# Antibody Fv design against a Deinococcus barstar family protein

The target is a barstar family protein from Deinococcus.

Target sequence: MNLSALTETGPTCVHFASVQEVAAFLEHPCDLAVFHLRGAELGSEAQVFSRVARAMGFPAWFEHHRDALGDGLRDLAWHPAHGYLLIVWDAEEASARALEVLRHSWECSAPSWHVPSDHDEFGPLHPTPFHLVLVGQESRVFSDPAGEG

Starting Fv, with heavy (HC) and light (LC) chains each numbered sequentially: VH: EVQLQESGPSLVKPSQTLSLTCSVTGDAKKIKFWSWIRKFPGNKLEYMGYILAEGITKYHPSLKSRISITRDTSKNQHYLQLSSVTTEDTATYYCANFGTTYWGEGTLVTVSA VL: DIVLTQSPATLSVTPGDSVSLSCRASQSVGSNLHWYQQKSHESPRLLIKYASTLESGIPSRFSGSGSGTDFTLSINSVETEDFGMYFCQQDNNFPYTFGGGTKLEIK

The predicted pose of the binder on its target:
Amino acid sequence: MNLSALTETGPTCVHFASVQEVAAFLEHPCDLAVFHLRGAELGSEAQVFSRVARAMGFPAWFEHHRDALGDGLRDLAWHPAHGYLLIVWDAEEASARALEVLRHSWECSAPSWHVPSDHDEFGPLHPTPFHLVLVGQESRVFSDPAGEG
Amino acid sequence: EVQLQESGPSLVKPSQTLSLTCSVTGDAKKIKFWSWIRKFPGNKLEYMGYILAEGITKYHPSLKSRISITRDTSKNQHYLQLSSVTTEDTATYYCANFGTTYWGEGTLVTVSA
Amino acid sequence: DIVLTQSPATLSVTPGDSVSLSCRASQSVGSNLHWYQQKSHESPRLLIKYASTLESGIPSRFSGSGSGTDFTLSINSVETEDFGMYFCQQDNNFPYTFGGGTKLEIK
């Protein structure tokens, strides 16, 4: 896994990494706003909403549903940064459904950060990295619940 | 250069809480993530746990009910608390960075009545 | 928990000898196996990271090999400063674990 890509815009795909790889990356100064989630606290869709909102400092008016999560992830006006990194530690402890909700919401949101539109009244003026990293043991394979509607 | 130094009591009575501080001096910005390791009599090493961020901790399962690792980034300090100690907790305690490339000098803690 | 078994427990050698220390994991750790030296009254010192990468400042007479479950630390032409304990450590799966150690001593 080449984690140097986390400081650049790129394809919308989830990164899988070991604790050691991510910790080494984070020990160097970077301009990314880094947000931390624990896999054990992502046991349900409701927990995805509450834990992401808490970790990323979503405003009190945030409603706990998928559309609002997507809107929040495309906005982040309350946390301006040169780039964003969302880390799920111990991702193998999360429910597959919870990870799918998070992954899908991030996948729908990240492209507008990586390739901004001149026509939007919101969003970044410049390409801005926004990445999702799932951290786990190197010997484990995470199941991707792709194909669910 | 980075220097790590453990501090705390060298003698603790059974059933008490062992509390240790790790202080980082020198180029402290090189060390963001922390771990605690202990060495028992007989040269047995145990990785006790780590902290990467507030609430992002992992503890050895045998210690999970008794251990707490916390940090104060404004002081460049990290802390170990181990509650309900017994004589089996007698060991030399080391703080280290997460990658265990930098180690403190170690502090012997004896648990006895 | 992944158990790391080091052998031999004690290795007695004369300075100038070349030696190999073994570490066997109870299940695969890939290349996430590291070697430490600890002399009396000192903290552990990282020698080899990721099975075979020499840590900066470590003499080139030290080398490591292996992957998966079988790992070897080699010391070409042992020097008097090399006597002490050697530990392997895995960080592939939590809890991270150490081997029981090999004592390298003068014959």

All structures and binding effects described here are predicted by computation, not measured in a laboratory.

## Variant 1

HC K32R + LC N32Y + LC Y96L ranks worse than the starting design. The replacements exchange one positive side chain for another in CDR-H1, add an aromatic ring to CDR-L1 and remove one from CDR-L3. Neither design settles reliably on the target, so contacts cannot explain the difference. The starting design remains the current lead.

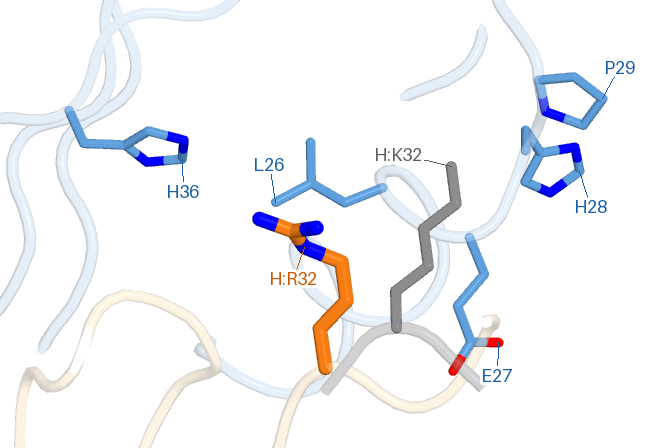
HC K32R near target Leu26, Glu27 and His36, with the old side chain in gray, the new one in orange and target residues in blue. In every panel, a dashed line is a polar contact in that particular model; the discussion ignores those that don't recur across predictions.

## Variant 2

With HC A53P + LC S31K + LC N93R, predicted affinity increases, and the Fv now takes a defined position on the target. HC Pro53 in CDR-H2 rests against His36 on a target strand. LC Arg93 in CDR-L3 lies against Glu138 in a target loop and forms a salt bridge with it, which neutral asparagine could not do. LC Lys31 finds no lasting partner.

Charge pairing and a stiffer CDR-H2 are plausible reasons for the gain, though their effects cannot be separated. All three replacements are carried forward in the current lead.

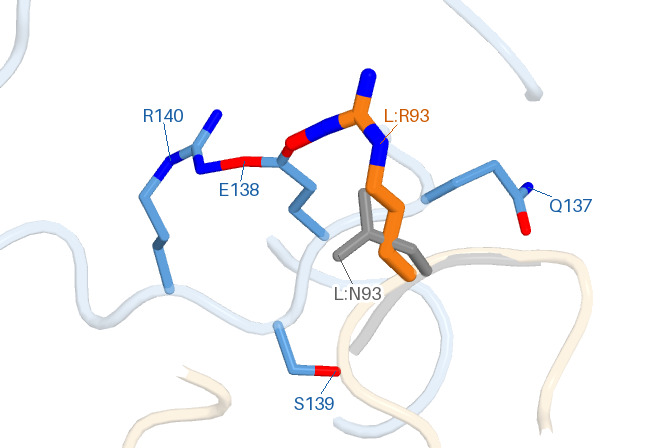
LC N93R beside target Gln137, Glu138, Ser139 and Arg140.

## Variant 3

HC F33H + HC Y50N + LC Y96P ranks far worse and is dropped. In the current lead, HC Phe33 covers Ala23 and Leu26 on a target helix, HC Tyr50 hydrogen-bonds to target Gln137, and LC Tyr96 hydrogen-bonds to target Gln20. The variant has no dependable binding position.

Histidine is a more polar cover for the hydrophobic patch, asparagine has less reach than tyrosine, and proline has no hydroxyl. Any of these could contribute.

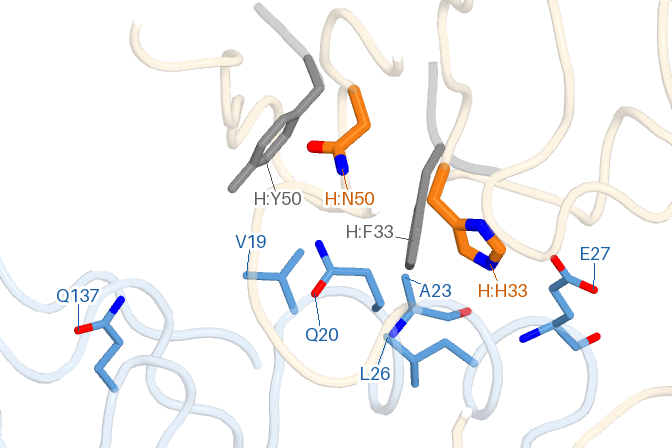
HC F33H and HC Y50N with target Val19, Gln20, Ala23, Leu26, Glu27 and Gln137.

## Variant 4

Predicted affinity decreases sharply with HC E54D + LC K31S + LC R93S, and the current lead stays. The docking becomes uncertain. Aspartate keeps the charge of HC Glu54 but shortens a side chain that lay against target His36. Serine at LC 93 cannot form the salt bridge to target Glu138, while LC 31 had no steady contact to lose. The changes at HC 54 and LC 93 are therefore the likelier causes.

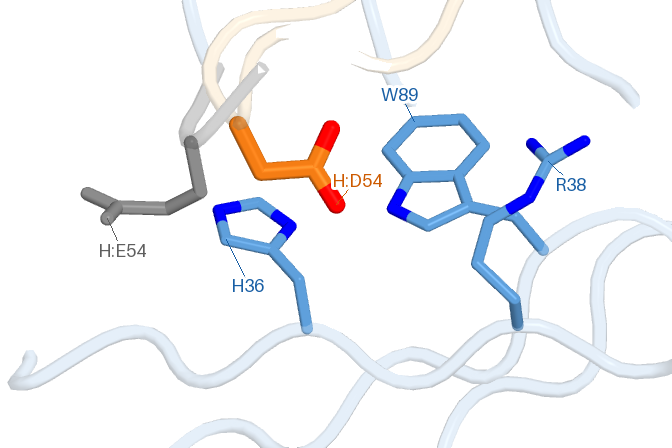
HC E54D near target His36, Arg38 and Trp89.

## Variant 5

HC F33L + LC D91E + LC R93W ranks worse and is not kept. Its placement on the target is unresolved. In the current lead, LC Asp91 nestles against target Gln20 and hydrogen-bonds to it, and its backbone bonds to target Gln20 and Ser139. The longer glutamate may disturb this close fit. Leucine lacks the flat ring that HC Phe33 lays over target Ala23 and Leu26, and tryptophan at LC 93 has no charge to offer target Glu138.

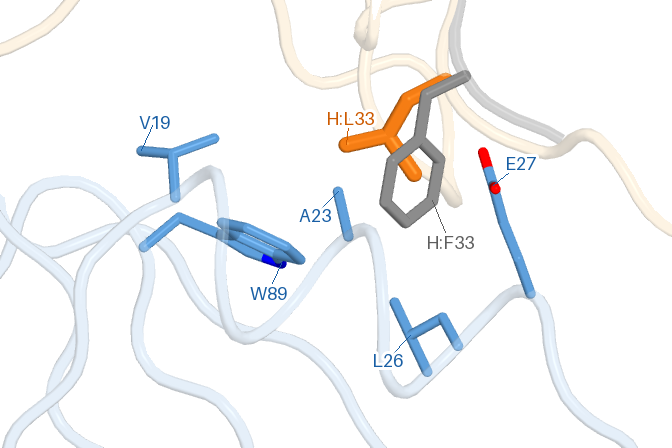
HC F33L among target Val19, Ala23, Leu26, Glu27 and Trp89.

## Variant 6

HC K30N + HC I56S + LC Y96Q brings a large decrease in predicted affinity and is discarded. No reliable binding position remains. HC Lys30 only grazed target Glu27, so the other replacements look more consequential. HC Ile56 sat against Arg38 and Trp89 on the target's strands, a surface that small, polar serine would cover poorly. Glutamine at LC 96 can hydrogen-bond, but may not reach target Gln20 as tyrosine did.

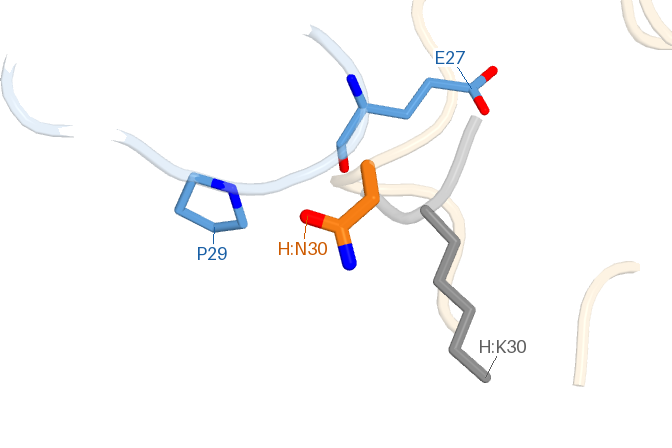
HC K30N near target Glu27 and Pro29, with the variant laid onto the earlier design's pose.

## Variant 7

LC N92E alone ranks about the same, so the current lead is unchanged. The backbone of LC Asn92 was hydrogen-bonded to the backbone of target Ser139, whereas glutamate only brushes the Gln137–Ser139 loop. Losing that bond and adding a negative charge near target Glu138 has little net effect, which suggests that this position contributes little.

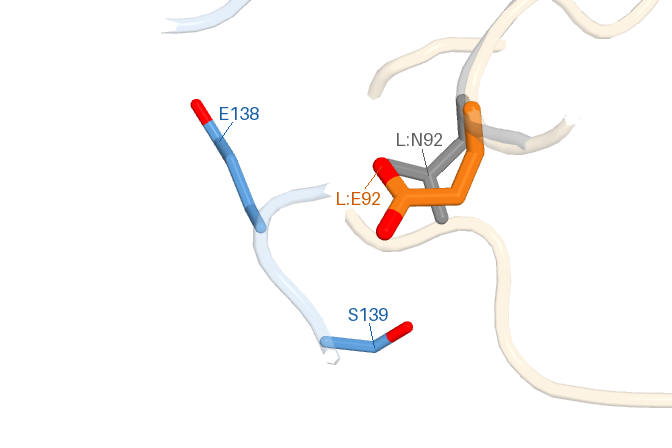
LC N92E beside target Glu138 and Ser139.

## Variant 8

HC K30S + LC G30N + LC E55Q ranks better and becomes the current lead, with all three replacements retained. HC Ser30 skims target Glu27, as lysine did. The LC positions, in CDR-L1 and CDR-L2, stay out of steady contact before and after. Elsewhere, LC Arg93 loses its close packing against target Glu138.

The contacts do not explain the gain. An indirect effect on loop shape or charge distribution is possible.

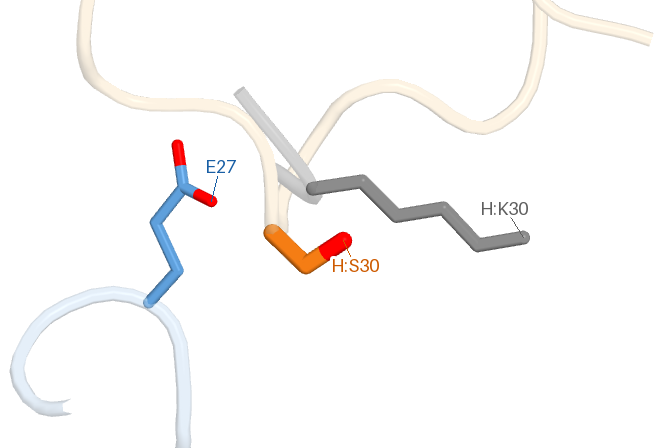
HC K30S near target Glu27.

## Variant 9

Predicted affinity decreases greatly for HC I56V + LC Y50E + LC F94Y, which is set aside. HC Val56 still lies against target Arg38 and Trp89, though with one carbon fewer than isoleucine. At LC 50, glutamate loses tyrosine's light touch on target Gln20. The backbone of LC Phe94 hydrogen-bonded to target Gln137, but tyrosine makes only glancing contact there.

The added hydroxyl may shift CDR-L3, and the new negative charge may suit this acidic target poorly. Neither effect is isolated.

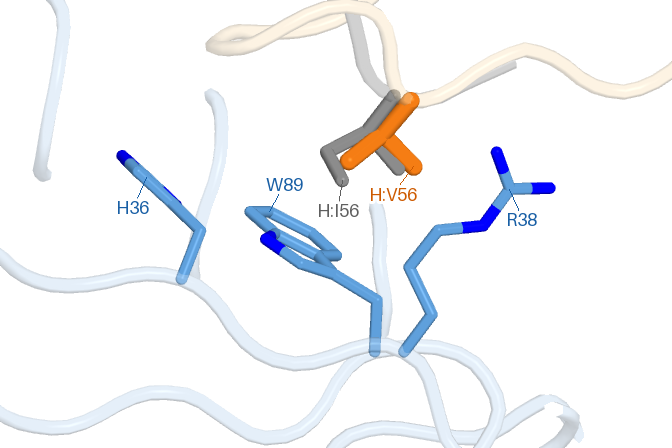
HC I56V with target His36, Arg38 and Trp89.

## Variant 10

HC L52A increases predicted affinity and is carried forward in the current lead. HC Leu52 in CDR-H2 pressed against target Trp89. Alanine gives up that contact, and HC Phe33 now reaches Trp89 instead.

Because this is a single replacement, the gain belongs to it. The leucine probably stood in the way of a better fit between the aromatic side chains, so trimming a contact residue can help its neighbor.

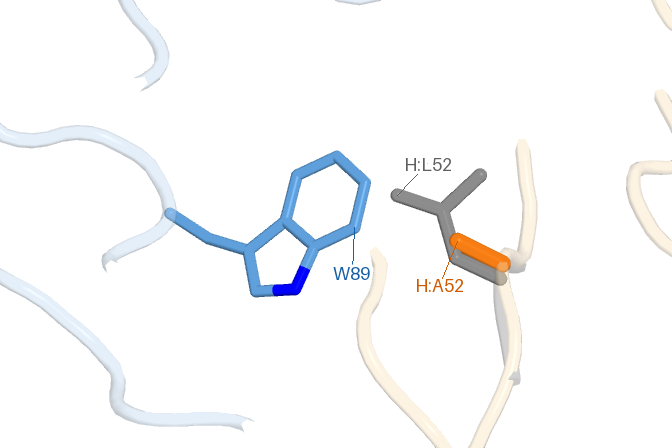
HC L52A near target Trp89.

## Variant 11

HC Y50W + HC F98H + LC R93K ranks far worse and is not adopted. HC Tyr50 by now rests on target Val19, and tryptophan keeps that contact while extending to target Trp89. HC Phe33 also gains contact with Val19.

Against this, HC Phe98 in CDR-H3 spanned target Val19, Gln20 and Ala23, and the smaller, more polar histidine loses Ala23. LC Lys93 only brushes target Gln137, without arginine's packing and salt bridge at Glu138. HC Lys58 also stops packing against Gln137. These losses appear to outweigh the added contacts, and positive charge alone does not preserve the salt bridge here.

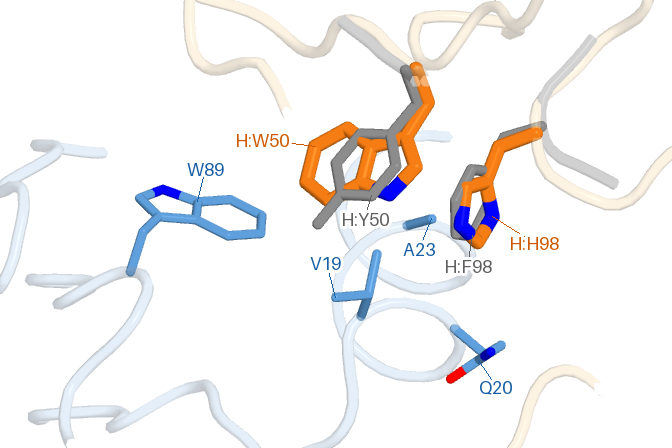
HC F98H and HC Y50W with target Val19, Gln20, Ala23 and Trp89.

## Variant 12

With HC G55P + LC D91E + LC N92R, predicted affinity decreases, leaving the current lead in place. HC Pro55 keeps glycine's backbone hydrogen bond to target Arg38. LC Asn92 only skirted the target loop in this lead, while arginine forms a salt bridge with Glu138 and a backbone bond with Ser139.

However, LC Glu91 lies against target Gln20 without aspartate's hydrogen bonds, and HC Lys58 loses its salt bridge to target Glu93. The new bonds seem not to make up for these losses, and proline may also strain CDR-H2.

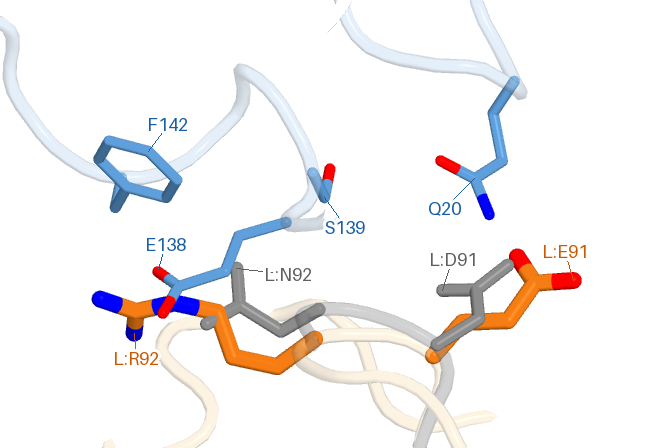
LC N92R and LC D91E with target Gln20, Glu138, Ser139 and Phe142.

## Variant 13

HC G99S leaves predicted affinity essentially unchanged and is not carried forward. Neither glycine nor serine at this CDR-H3 position makes lasting contact with the target. The loop appears to tolerate a small side chain here without benefiting from it.

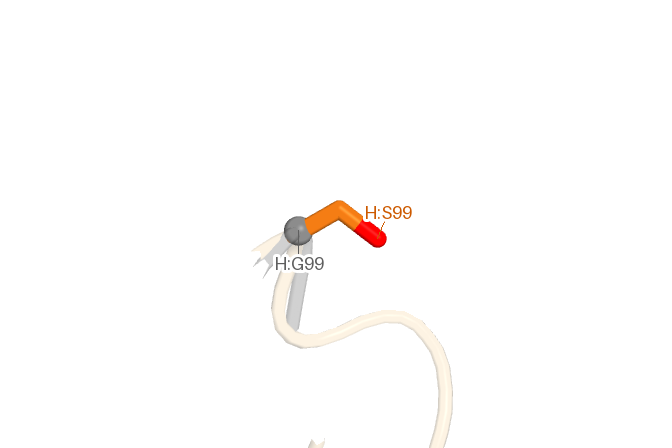
HC G99S, with no target residue close enough to be drawn.

## Variant 14

HC Y50F + HC E54S + LC D91E ranks far worse, so the current lead stands. The variant cannot be placed on the target with confidence. Each replacement alters a contact residue: HC 50 loses its hydroxyl beside target Val19, HC 54 loses length and charge beside target His36, and LC 91 grows longer at target Gln20. Glutamate at LC 91 again accompanies a decline, though never on its own.

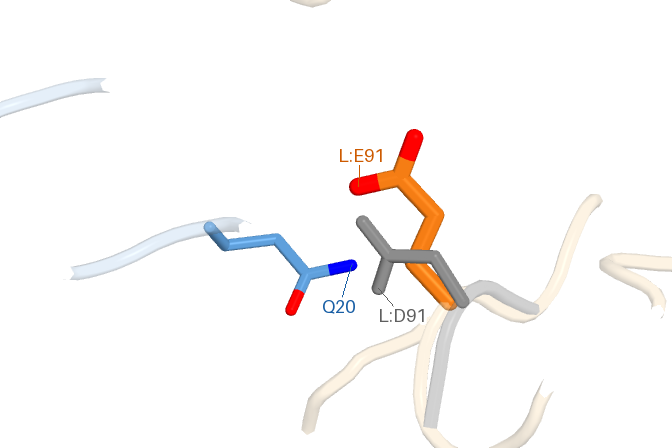
LC D91E near target Gln20, with the variant laid onto the earlier design's pose.

## Variant 15

HC K29I decreases predicted affinity and is dropped. Neither side chain at this CDR-H1 position steadily touches the target, yet HC Lys58 in CDR-H2 loses both its salt bridge to target Glu93 and its packing against target Gln137. The effect appears indirect: a branched hydrophobic residue may reshape CDR-H1 and shift how the Fv sits.

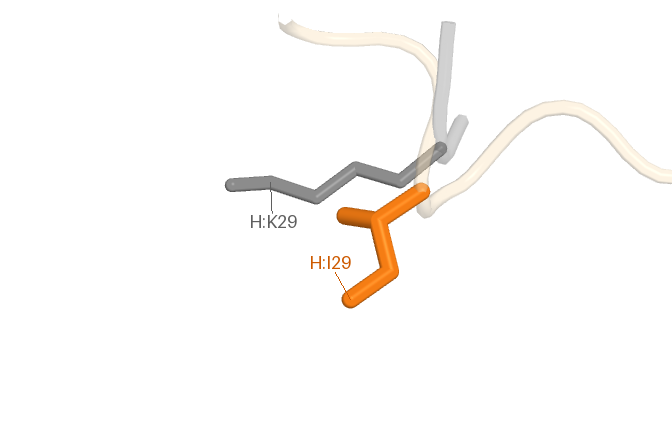
HC K29I, with no target residue near enough to be shown.

## Variant 16

HC E54D + LC D91Y + LC R93K ranks far worse and is not retained. Once more, no clear docking emerges. Tyrosine puts a bulky ring where LC Asp91 hydrogen-bonded to target Gln20. The other replacements keep their charges, but shorten the reach toward target His36 and remove the guanidinium group that paired with target Glu138. Their separate contributions are unknown.

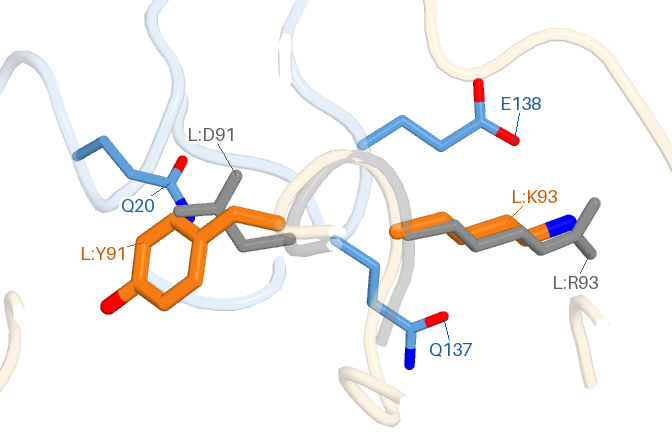
LC D91Y and LC R93K with target Gln20, Gln137 and Glu138, the variant laid onto the earlier design's pose.

## The best design

Variant 10 is the best overall and ranks far better than the start, with a moderately confident predicted interface. It carries HC K30S + HC L52A + HC A53P + LC G30N + LC S31K + LC E55Q + LC N93R.

Final sequence: VH: EVQLQESGPSLVKPSQTLSLTCSVTGDAKSIKFWSWIRKFPGNKLEYMGYIAPEGITKYHPSLKSRISITRDTSKNQHYLQLSSVTTEDTATYYCANFGTTYWGEGTLVTVSA VL: DIVLTQSPATLSVTPGDSVSLSCRASQSVNKNLHWYQQKSHESPRLLIKYASTLQSGIPSRFSGSGSGTDFTLSINSVETEDFGMYFCQQDNRFPYTFGGGTKLEIK

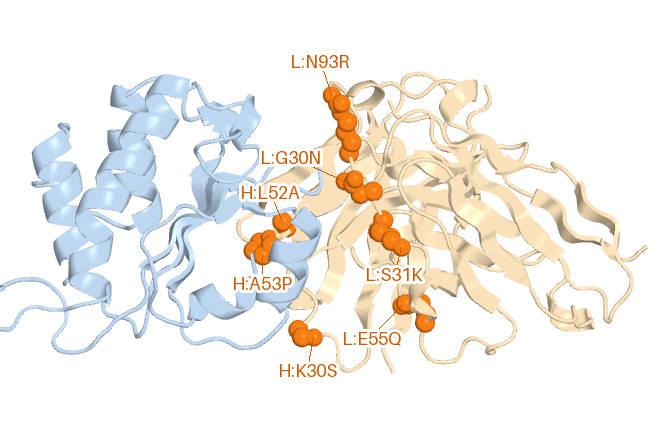
The whole final complex, with the target in pale blue, the Fv in pale orange and side chains that differ from the start as orange spheres.

## What this target wants from a binder

The predictions favor aromatic cover for the target helix running from Val19 to Glu27. HC Phe33 lies over Ala23, Leu26 and Glu27 and reaches Trp89, HC Phe98 spans Val19, Gln20 and Ala23, and HC Tyr50 rests on Val19. Target Gln20 is best served by hydrogen bonds from a short LC Asp91 and from LC Tyr96. HC Lys32 adds hydrogen bonds to the Leu26 backbone and to Glu27.

On the target's strands, the favored arrangement has HC Pro53 and Glu54 against His36, the HC Gly55 backbone bonded to Arg38, and hydrophobic HC Ile56 against Arg38 and Trp89. A small residue at HC 52 seems to leave room for HC Phe33.

The target's acidic residues favor well-placed positive charges: HC Lys58 for Asp90 and Glu93, and arginine at LC 93 for Glu138. Next to the latter, LC Phe94 lies against target Gln137.

The predictions disfavor leucine at HC 52 and isoleucine at HC 29, each compared in a single replacement. Evidence from combined replacements also argues against smaller or more polar substitutes for the contacting aromatics and HC Ile56, a shorter HC 54, a larger LC 91, and lysine or neutral residues at LC 93. Glutamate at LC 92 and serine at HC 99 are tolerated but bring no predicted gain.